The target is a CBS domain-containing protein from unclassified Candidatus Omnitrophota.

Target sequence: MKIKCPYCGHENIAGADHCDKCLHSFTQKDLPTPGKDKVQKLIMTETVSNFISKIPPIIVSPETSVQEVIDKMQALPMKGCVLICNSKKKLLGIASIRDILLKVAGIVDEKKRNTFPVKNILTPNPECLDKDAPLSFALHKMFIGRFRHVPVLDNGVPIGVVSTRDIIEYFNKKK

Starting nanobody sequence: QVQLQESGGGLVQAGGSLRLSCAASGNTLSTYFMGWYRQAPGKEREFVAAIILGVLPFYADSVKGRFTISRDNAKNTVYLQMNSLKPEDTAVYYCASDPGEYWGQGTQVTVSS

A model of the two together, with the target as the first chain:
């Protein structure tokens, strides 16, 4: 019997200690304790794919200027982060509006932002989840690990982002 | 803006029990994470337990089976029941909301041999 890695989607033999492809450990310490609550049981069966924003993610190259990134993020509907991919659609990094405020504003001269590449401020190798990963793994990354945005992959290719805001809005409607 | 008020810390013998409380006030409509971190002298603050979305408990490995987190949503109060306490549980325990955005003042828990 095979199990799908919750981090990258690679098929592994059941009972493996770690993923053969991405090397992440298969420990179960991040899983919530099951209970009787009907909402809790639903959350434990949901996958991250059902929570990806319907608005497509902004994807740019590492050479894209931070000014172009800022312009894309401010276009309606506004985006809180961008994904940085190479030409083969491999995810290299993520940048948020917070990254731009901390690493660019007041530090990089406004005239130079059109030639300052996003690769200089990206967060490399972001924590990701496969589209079929349980929703609880995303909740752990967001609320315990403090990642406000988690890229979602389909066989290693980014298909979207799940965010703390999207999760909160979903569960506000269920109340 | 959320204010967090902790209570329930103290001195207890190893093997004993203690119950911490954390009451949240202010703009609590956005408190979808409430939980506990702890910090021993000379160590980094570490995660202990949290209730997420008002219903989902998560625990650090070091406390699973010994600690139980619960929340009274009407009172916006979380409780941490700490059983089978060990000297290594000695730390200042901090209540937190919205993963590290709001912190309580901390309450000392000391577990003697």
């Amino acid at each position: 019997m095979k199990i799908k890695c919750p981090y990258c989607g690679h098929e592994n033999i059941a009972g493996a200690d770690h993923c053969d492809k991405c090397l992440h450990s298969f420990t179960q310490k991040d899983l919530p304790t099951p209970g009787k609550d009907k909402v809790q049981k639903l959350i434990m069966t949901e996958t991250v794919s059902n929570f990806i924003s319907k608005i497509p993610p902004i994807i740019v190259s590492p050479e894209t200027s931070v000014q172009e990134v800022i312009d894309k993020m401010q276009a309606l509907p506004m985006k809180g982060c961008v994904l940085i991919c190479n030409s083969k659609k491999k995810l290299l990094g993520i940048a948020s509006i917070r990254d731009i405020l901390l690493k660019v504003a007041g530090i990089v001269d406004e005239k130079k932002r059109n030639t300052f590449p996003v690769k200089n401020i990206l967060t490399p190798n972001p924590e990701c989840l496969d589209k079929d990963a349980p929703l609880s793994f995303a909740l752990h990354k967001m609320f315990i690990g403090r990642f406000r945005h988690v890229p979602v992959l389909d066989n290693g290719v980014p298909i979207g982002v799940v965010s703390t805001r999207d999760i909160i809005e979903y569960f506000n409607k269920k109340k | 803006q959320v204010q967090l008020q902790e209570s329930g810390g103290g001195l207890v013998q190893a093997g004993g029990s203690l119950r911490l409380s954390c009451a949240a006030s202010g703009n609590t409509l956005s408190t979808y994470f409430m939980g506990w971190y702890r910090q021993a002298p000379g160590k980094e603050r570490e995660f202990v337990a949290a209730i997420i979305l008002g219903v989902l408990p998560f625990y650090a490995d070091s406390v699973k089976g010994r600690f139980t987190i619960s929340r009274d949503n009407a009172k916006n109060t979380v409780y941490l029941q700490m059983n089978s306490l060990k000297p290594e549980d000695t730390a200042v325990y901090y209540c937190a909301s919205d993963p590290g955005e709001y912190w309580g003042q901390g309450t000392q828990v000391t577990v003697s041999s």

All structures and binding effects described here are computed predictions, not measurements.

## Mutant 1: Pro99 and Gly100

Changing the binder's proline 99 to leucine and glycine 100 to aspartate is expected to weaken binding relative to the starting design. Pro99 rests against target Phe143 and Arg146, with a backbone hydrogen bond to the arginine, which Gly100 only grazes. The mutant cannot be placed reliably, and neither mutation can be blamed alone.

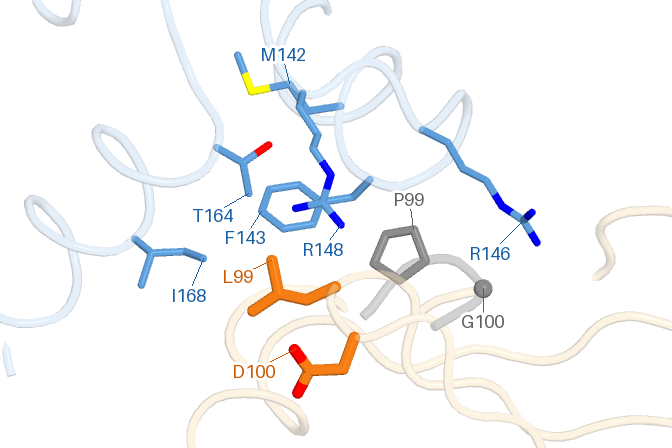
Proline 99 to leucine and glycine 100 to aspartate, overlaid on the earlier pose near target Phe143 and Arg146, with old side chains gray, new ones orange and target residues blue. These views use one predicted model apiece and draw its polar contacts as dashes; only those that persist from model to model count as bonds in the text.

## Mutant 2: Tyr32 and Pro99

This mutant combines tyrosine 32 to alanine with proline 99 to tryptophan, and its predicted binding is weaker than the starting design's. Tyr32 contacts target Ile168 and hydrogen-bonds to Asn172. No dependable pose emerges, but alanine's missing ring and hydroxyl, or tryptophan's bulk, could be responsible.

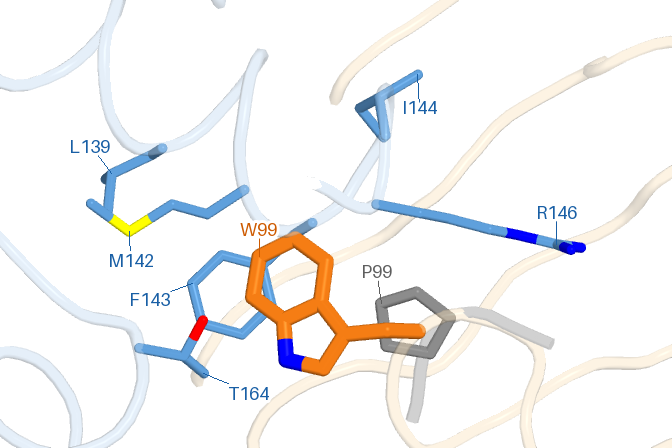
Proline 99 to tryptophan, overlaid on the earlier pose near target Met142, Phe143 and Arg146.

## Mutant 3: Leu53

With leucine 53 changed to methionine, the target is engaged less well in the model than by the starting design. Leu53 lies against target Leu139 and Phe171. Methionine's placement is uncertain, but since it is also hydrophobic, shape probably matters here.

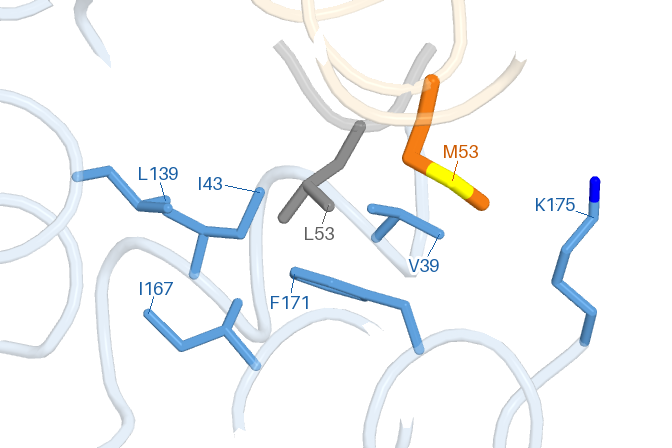
Leucine 53 to methionine, near target Leu139 and Phe171.

## Mutant 4: Phe33 and Pro57

Mutating phenylalanine 33 to isoleucine and proline 57 to arginine is predicted to give weaker binding than the starting design. Phe33 meets target Phe143, while Pro57 skims target Pro32, Thr33 and Gln40. Without a trustworthy pose, the effects of losing a ring and adding a charge remain unclear.

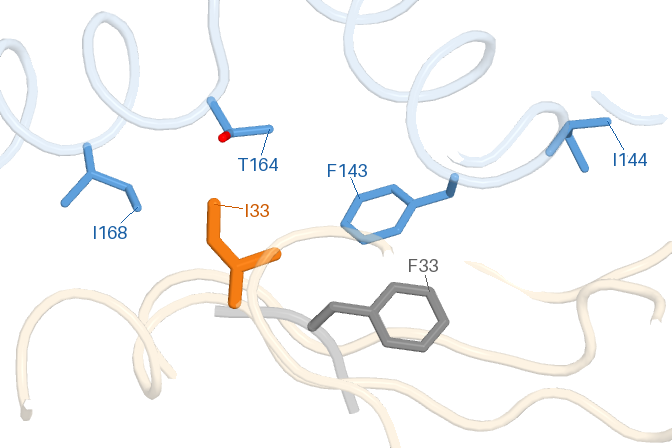
Phenylalanine 33 to isoleucine, near target Phe143 and Ile144.

## Mutant 5: Ile52 and Phe58

Here isoleucine 52 to lysine accompanies phenylalanine 58 to isoleucine, and computed binding falls below the starting design's. Ile52 touches target Phe143 and Ile144, and Phe58 spans target Asp30, Leu31, Pro32, His140 and Ile144. The new contacts are unresolved, though burying a lysine against hydrophobic residues would plausibly be costly.

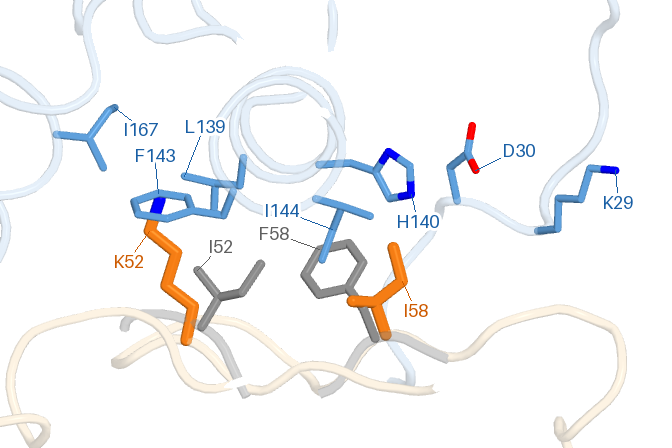
Isoleucine 52 to lysine and phenylalanine 58 to isoleucine, overlaid on the earlier pose near target His140, Phe143 and Ile144.

## Mutant 6: Phe58 and Pro99

With phenylalanine 58 to valine and proline 99 to aspartate in place, predicted engagement is poorer than at the start. Valine shrinks the side chain facing target His140 and Ile144, and aspartate adds charge where proline meets target Phe143. Either might explain why the model finds no convincing arrangement.

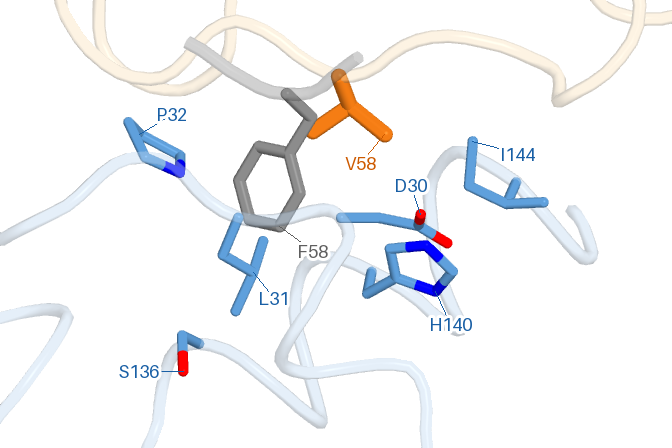
Phenylalanine 58 to valine, near target Pro32, His140 and Ile144.

## Mutant 7: Tyr32

The tyrosine 32 to glutamate mutant is expected to bind more weakly than the starting design. Its pose is uncertain. Glutamate could in principle accept a hydrogen bond from target Asn172, but it is probably a poor substitute for an aromatic ring against Ile168.

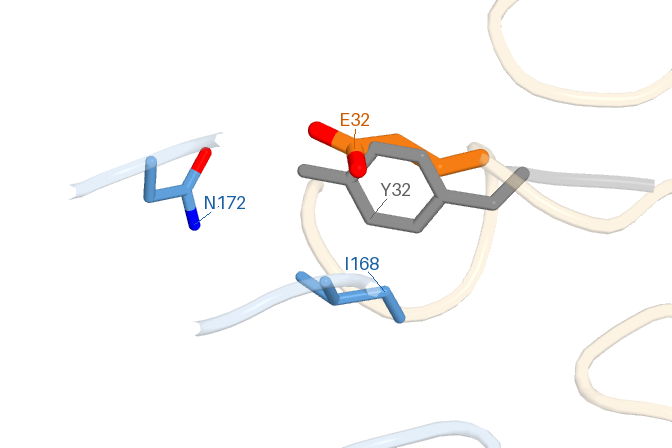
Tyrosine 32 to glutamate, near target Ile168 and Asn172.

## Mutant 8: Leu56 and Pro99

This mutant pairs leucine 56 to tyrosine with proline 99 to valine, and its predicted binding is far stronger than the starting design's. Leu56 contacts target Gln40 and Ile43, whereas Tyr56 lies against Ile43 and Met44. Val99 keeps proline's target neighbors, Phe143 and Arg146, and adds Met142.

The whole binder also shifts. Its Phe33 gains target Leu139, Thr164 and Ile167, while Ile52 leaves target Ile144 and Leu53 leaves target Leu139. Better hydrophobic coverage may explain the gain, but the credit belongs to the pair. Both mutations carry forward in the best design so far.

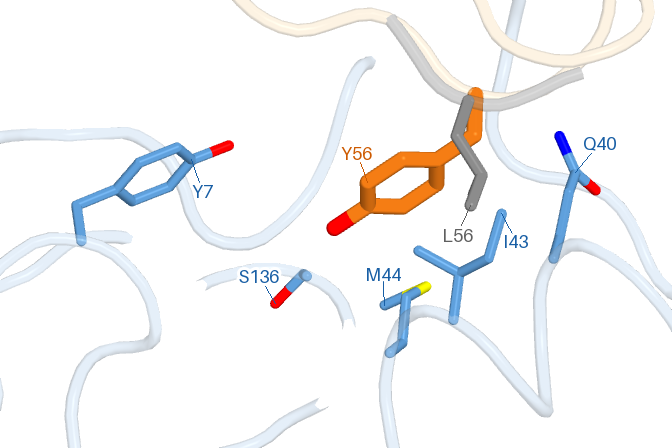
Leucine 56 to tyrosine, with the old binder overlaid on the new pose near target Gln40, Ile43 and Met44.

## Mutant 9: Asp98

With aspartate 98 changed to tyrosine, modelled engagement is far worse than for the best design so far. Asp98 forms a salt bridge with target Arg148, which neutral tyrosine cannot reproduce. That loss or the added bulk may be the cause, as no reliable pose distinguishes them.

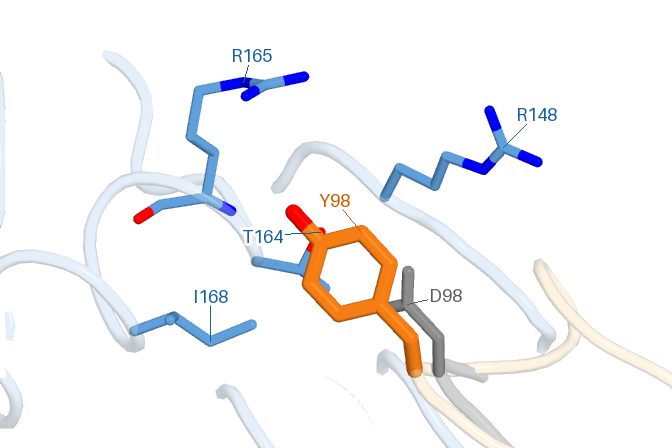
Aspartate 98 to tyrosine, near target Arg148 and Thr164.

## Mutant 10: Leu53

Leucine 53 to arginine is predicted to weaken binding relative to the best design so far. Leu53 now sits against target Val39 and Phe171, whereas arginine merely brushes Val39, suggesting that this patch suits a nonpolar side chain. Binder Tyr32 also loses its packing against target Asn172. New contacts from Val55 to target Asp37 and from Val99 to target Thr164 apparently do not compensate.

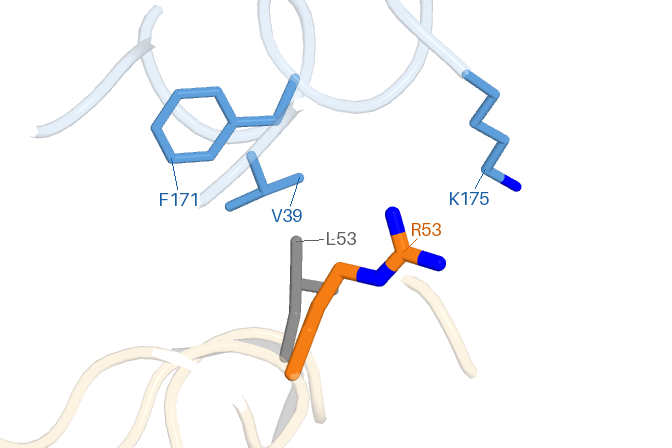
Leucine 53 to arginine, near target Val39, Phe171 and Lys175.

## Mutant 11: Tyr56 and Phe58

Tyrosine 56 to isoleucine is assessed together with phenylalanine 58 to histidine, and computed binding is far weaker than for the best design so far. Tyr56 covers target Ile43 and Met44, and Phe58 covers target Ser136, Leu139, His140 and Phe143. The mutant has no settled placement, perhaps because one ring disappears while the other becomes smaller and more polar.

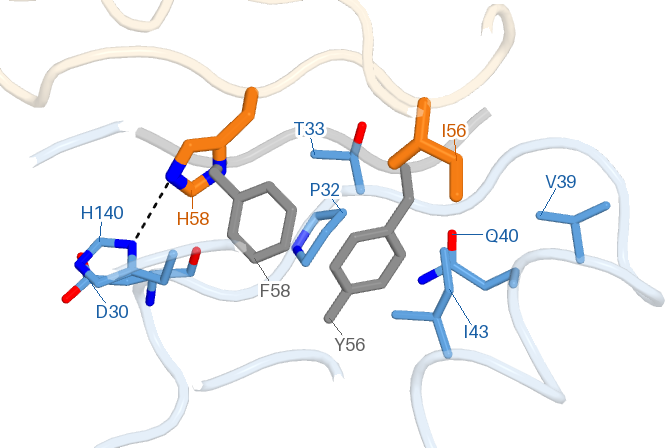
Tyrosine 56 to isoleucine and phenylalanine 58 to histidine, near target Gln40, Ile43 and His140.

## Mutant 12: Leu29

With leucine 29 changed to glycine, the binder is predicted to hold the target less well than the best design so far. Leu29 leans on target Ile168 and Asn172, while glycine makes no consistent contact. Lost packing is the likely cause, and a more flexible loop could add to it.

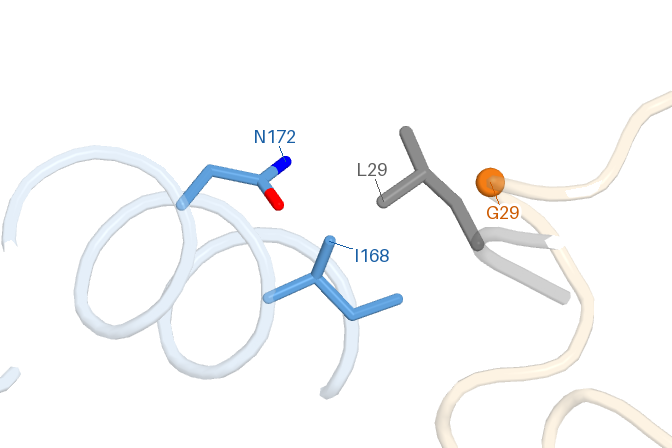
Leucine 29 to glycine, near target Ile168 and Asn172.

## Mutant 13: Leu53

The leucine 53 to isoleucine mutant is expected to bind more weakly than the best design so far. Both side chains reach target Val39 and Phe171, so the contacts do not explain the difference. Isoleucine branches closer to the backbone and may fit less comfortably.

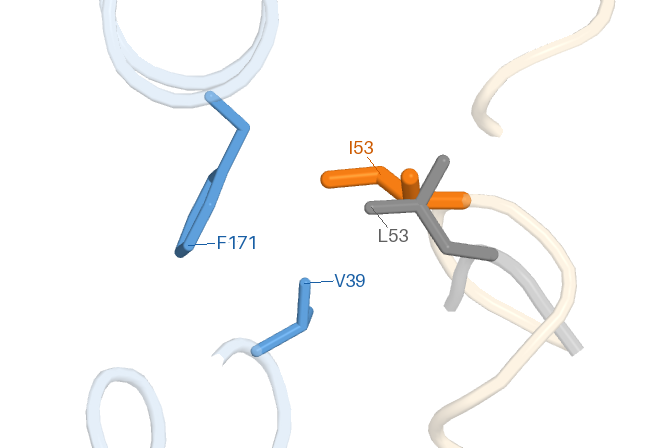
Leucine 53 to isoleucine, near target Val39 and Phe171.

## Mutant 14: Phe58 and Val99

Here phenylalanine 58 to leucine joins valine 99 to phenylalanine, and predicted binding is weaker than for the best design so far. Leu58 retains target His140 and Phe143 but loses Ser136 and Leu139. Phe99 gives up target Arg146 and adds Leu139, Thr164 and Ile168.

Elsewhere, Leu53 gains target Ile43 and Asp98 gains target Ile168, but Tyr32 loses target Ile168 and Asn172, hydrogen bond included. New contacts in one place can come with losses in another.

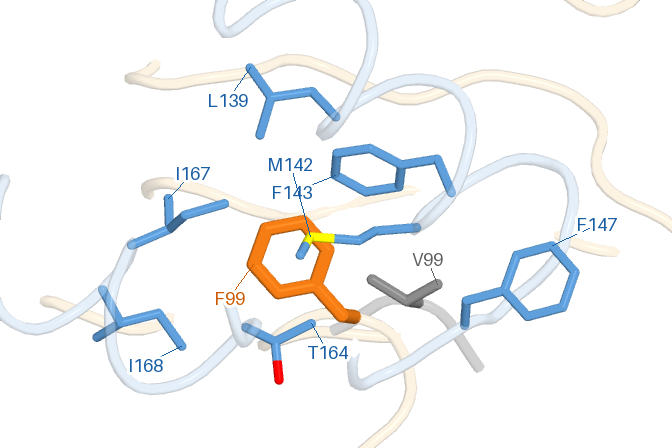
Valine 99 to phenylalanine, near target Leu139, Met142, Phe143 and Ile168.

## Mutant 15: Pro57

With proline 57 changed to threonine, modelled engagement is better than for the best design so far. Pro57 touches target Pro32, yet Thr57 has no lasting target contact. Neighboring Tyr56 gains a hydrogen bond to target His140, while Phe58 loses target Leu139. The benefit seems indirect: removing proline's backbone constraint may let the loop settle differently. Thr57 carries forward.

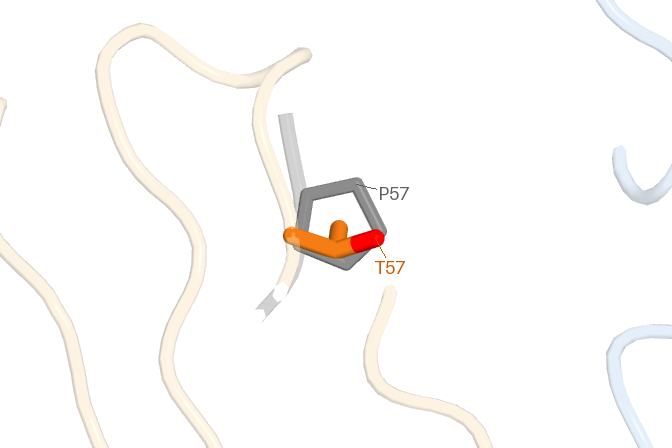
Proline 57 to threonine, with the old binder overlaid on the new pose and no target residue close enough to draw.

## Mutant 16: Phe33 and Asp98

Changing phenylalanine 33 to leucine and aspartate 98 to asparagine is predicted to strengthen binding over the best design so far. Leu33 keeps target Phe143, Thr164 and Ile168 but releases Leu139 and Ile167. Asp98 at this stage hydrogen-bonds to target Thr164, and Asn98 preserves that bond while adding target Ile168.

Binder Val99 also gains target Arg148, and Trp103 loses target Arg146. A neutral amide may sit more easily beside the target's isoleucine, although neither mutation is tested alone. Both carry forward.

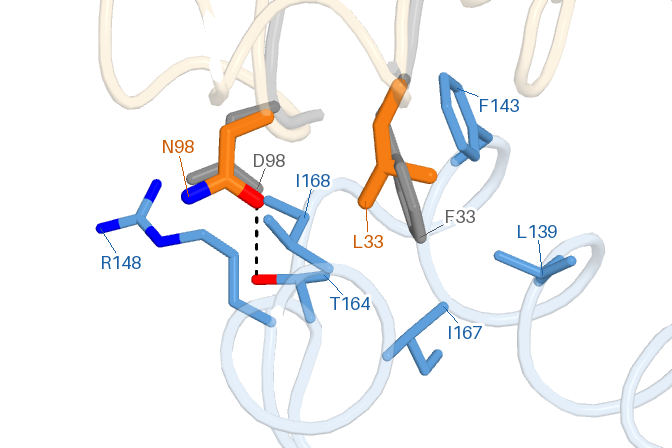
Phenylalanine 33 to leucine and aspartate 98 to asparagine, near target Phe143, Thr164 and Ile168.

## Mutant 17: Ile52 and Glu101

With isoleucine 52 to leucine and glutamate 101 to leucine in place, predicted engagement is far worse than for the best design so far. Ile52 nestles among target Ile43, Leu139 and Phe143, while Glu101 only just reaches target Arg148. The mutant cannot be positioned with confidence. Altered branching at 52 or lost attraction to the arginine could each contribute.

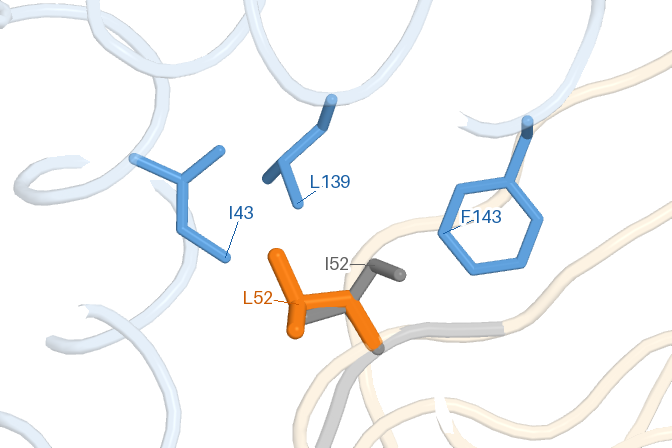
Isoleucine 52 to leucine, overlaid on the earlier pose near target Ile43, Leu139 and Phe143.

## What the predictions favor

The best design overall is mutant 16, which carries Leu33, Tyr56, Thr57, Asn98 and Val99. Its interface is modelled confidently, and its predicted binding is far stronger than the starting design's.

Final sequence: QVQLQESGGGLVQAGGSLRLSCAASGNTLSTYLMGWYRQAPGKEREFVAAIILGVYTFYADSVKGRFTISRDNAKNTVYLQMNSLKPEDTAVYYCASNVGEYWGQGTQVTVSS

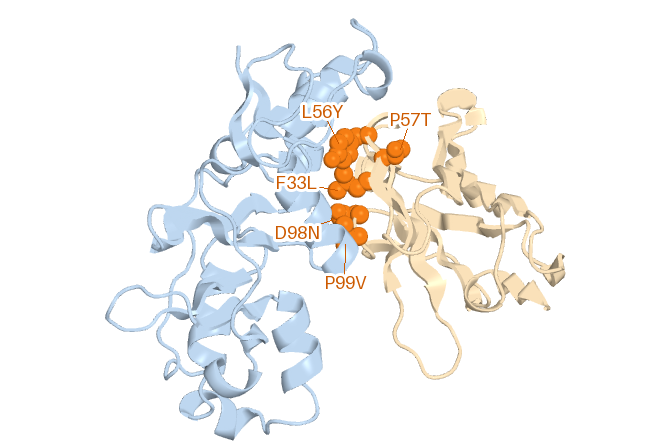
The final complex, with the target pale blue, the binder pale orange and side chains that differ from the start as orange spheres.

The predictions favor a closely fitted, largely hydrophobic surface against the target's helices. Target Phe143 is central, surrounded by binder Leu33, Phe47, Ala50, Ile52, Phe58 and Val99, with Tyr37 hydrogen-bonding to its backbone. At binder position 53, facing target Val39 and Phe171, leucine is preferred to every replacement tried.

Around target Ile168 and Asn172, single mutations support keeping the binder's hydrophobic Leu29 and aromatic, hydrogen-bonding Tyr32. Threonine is favored over proline at 57. Evidence from pairs supports tyrosine at 56 with compact valine at 99, and leucine at 33 with a small polar asparagine at 98 that bonds to target Thr164.

The predictions argue against glutamate at 32, arginine at 53, glycine at 29 and bulky tyrosine at 98. Replacing Ile52 or Phe58 also looks unfavorable, though both are only changed alongside other mutations.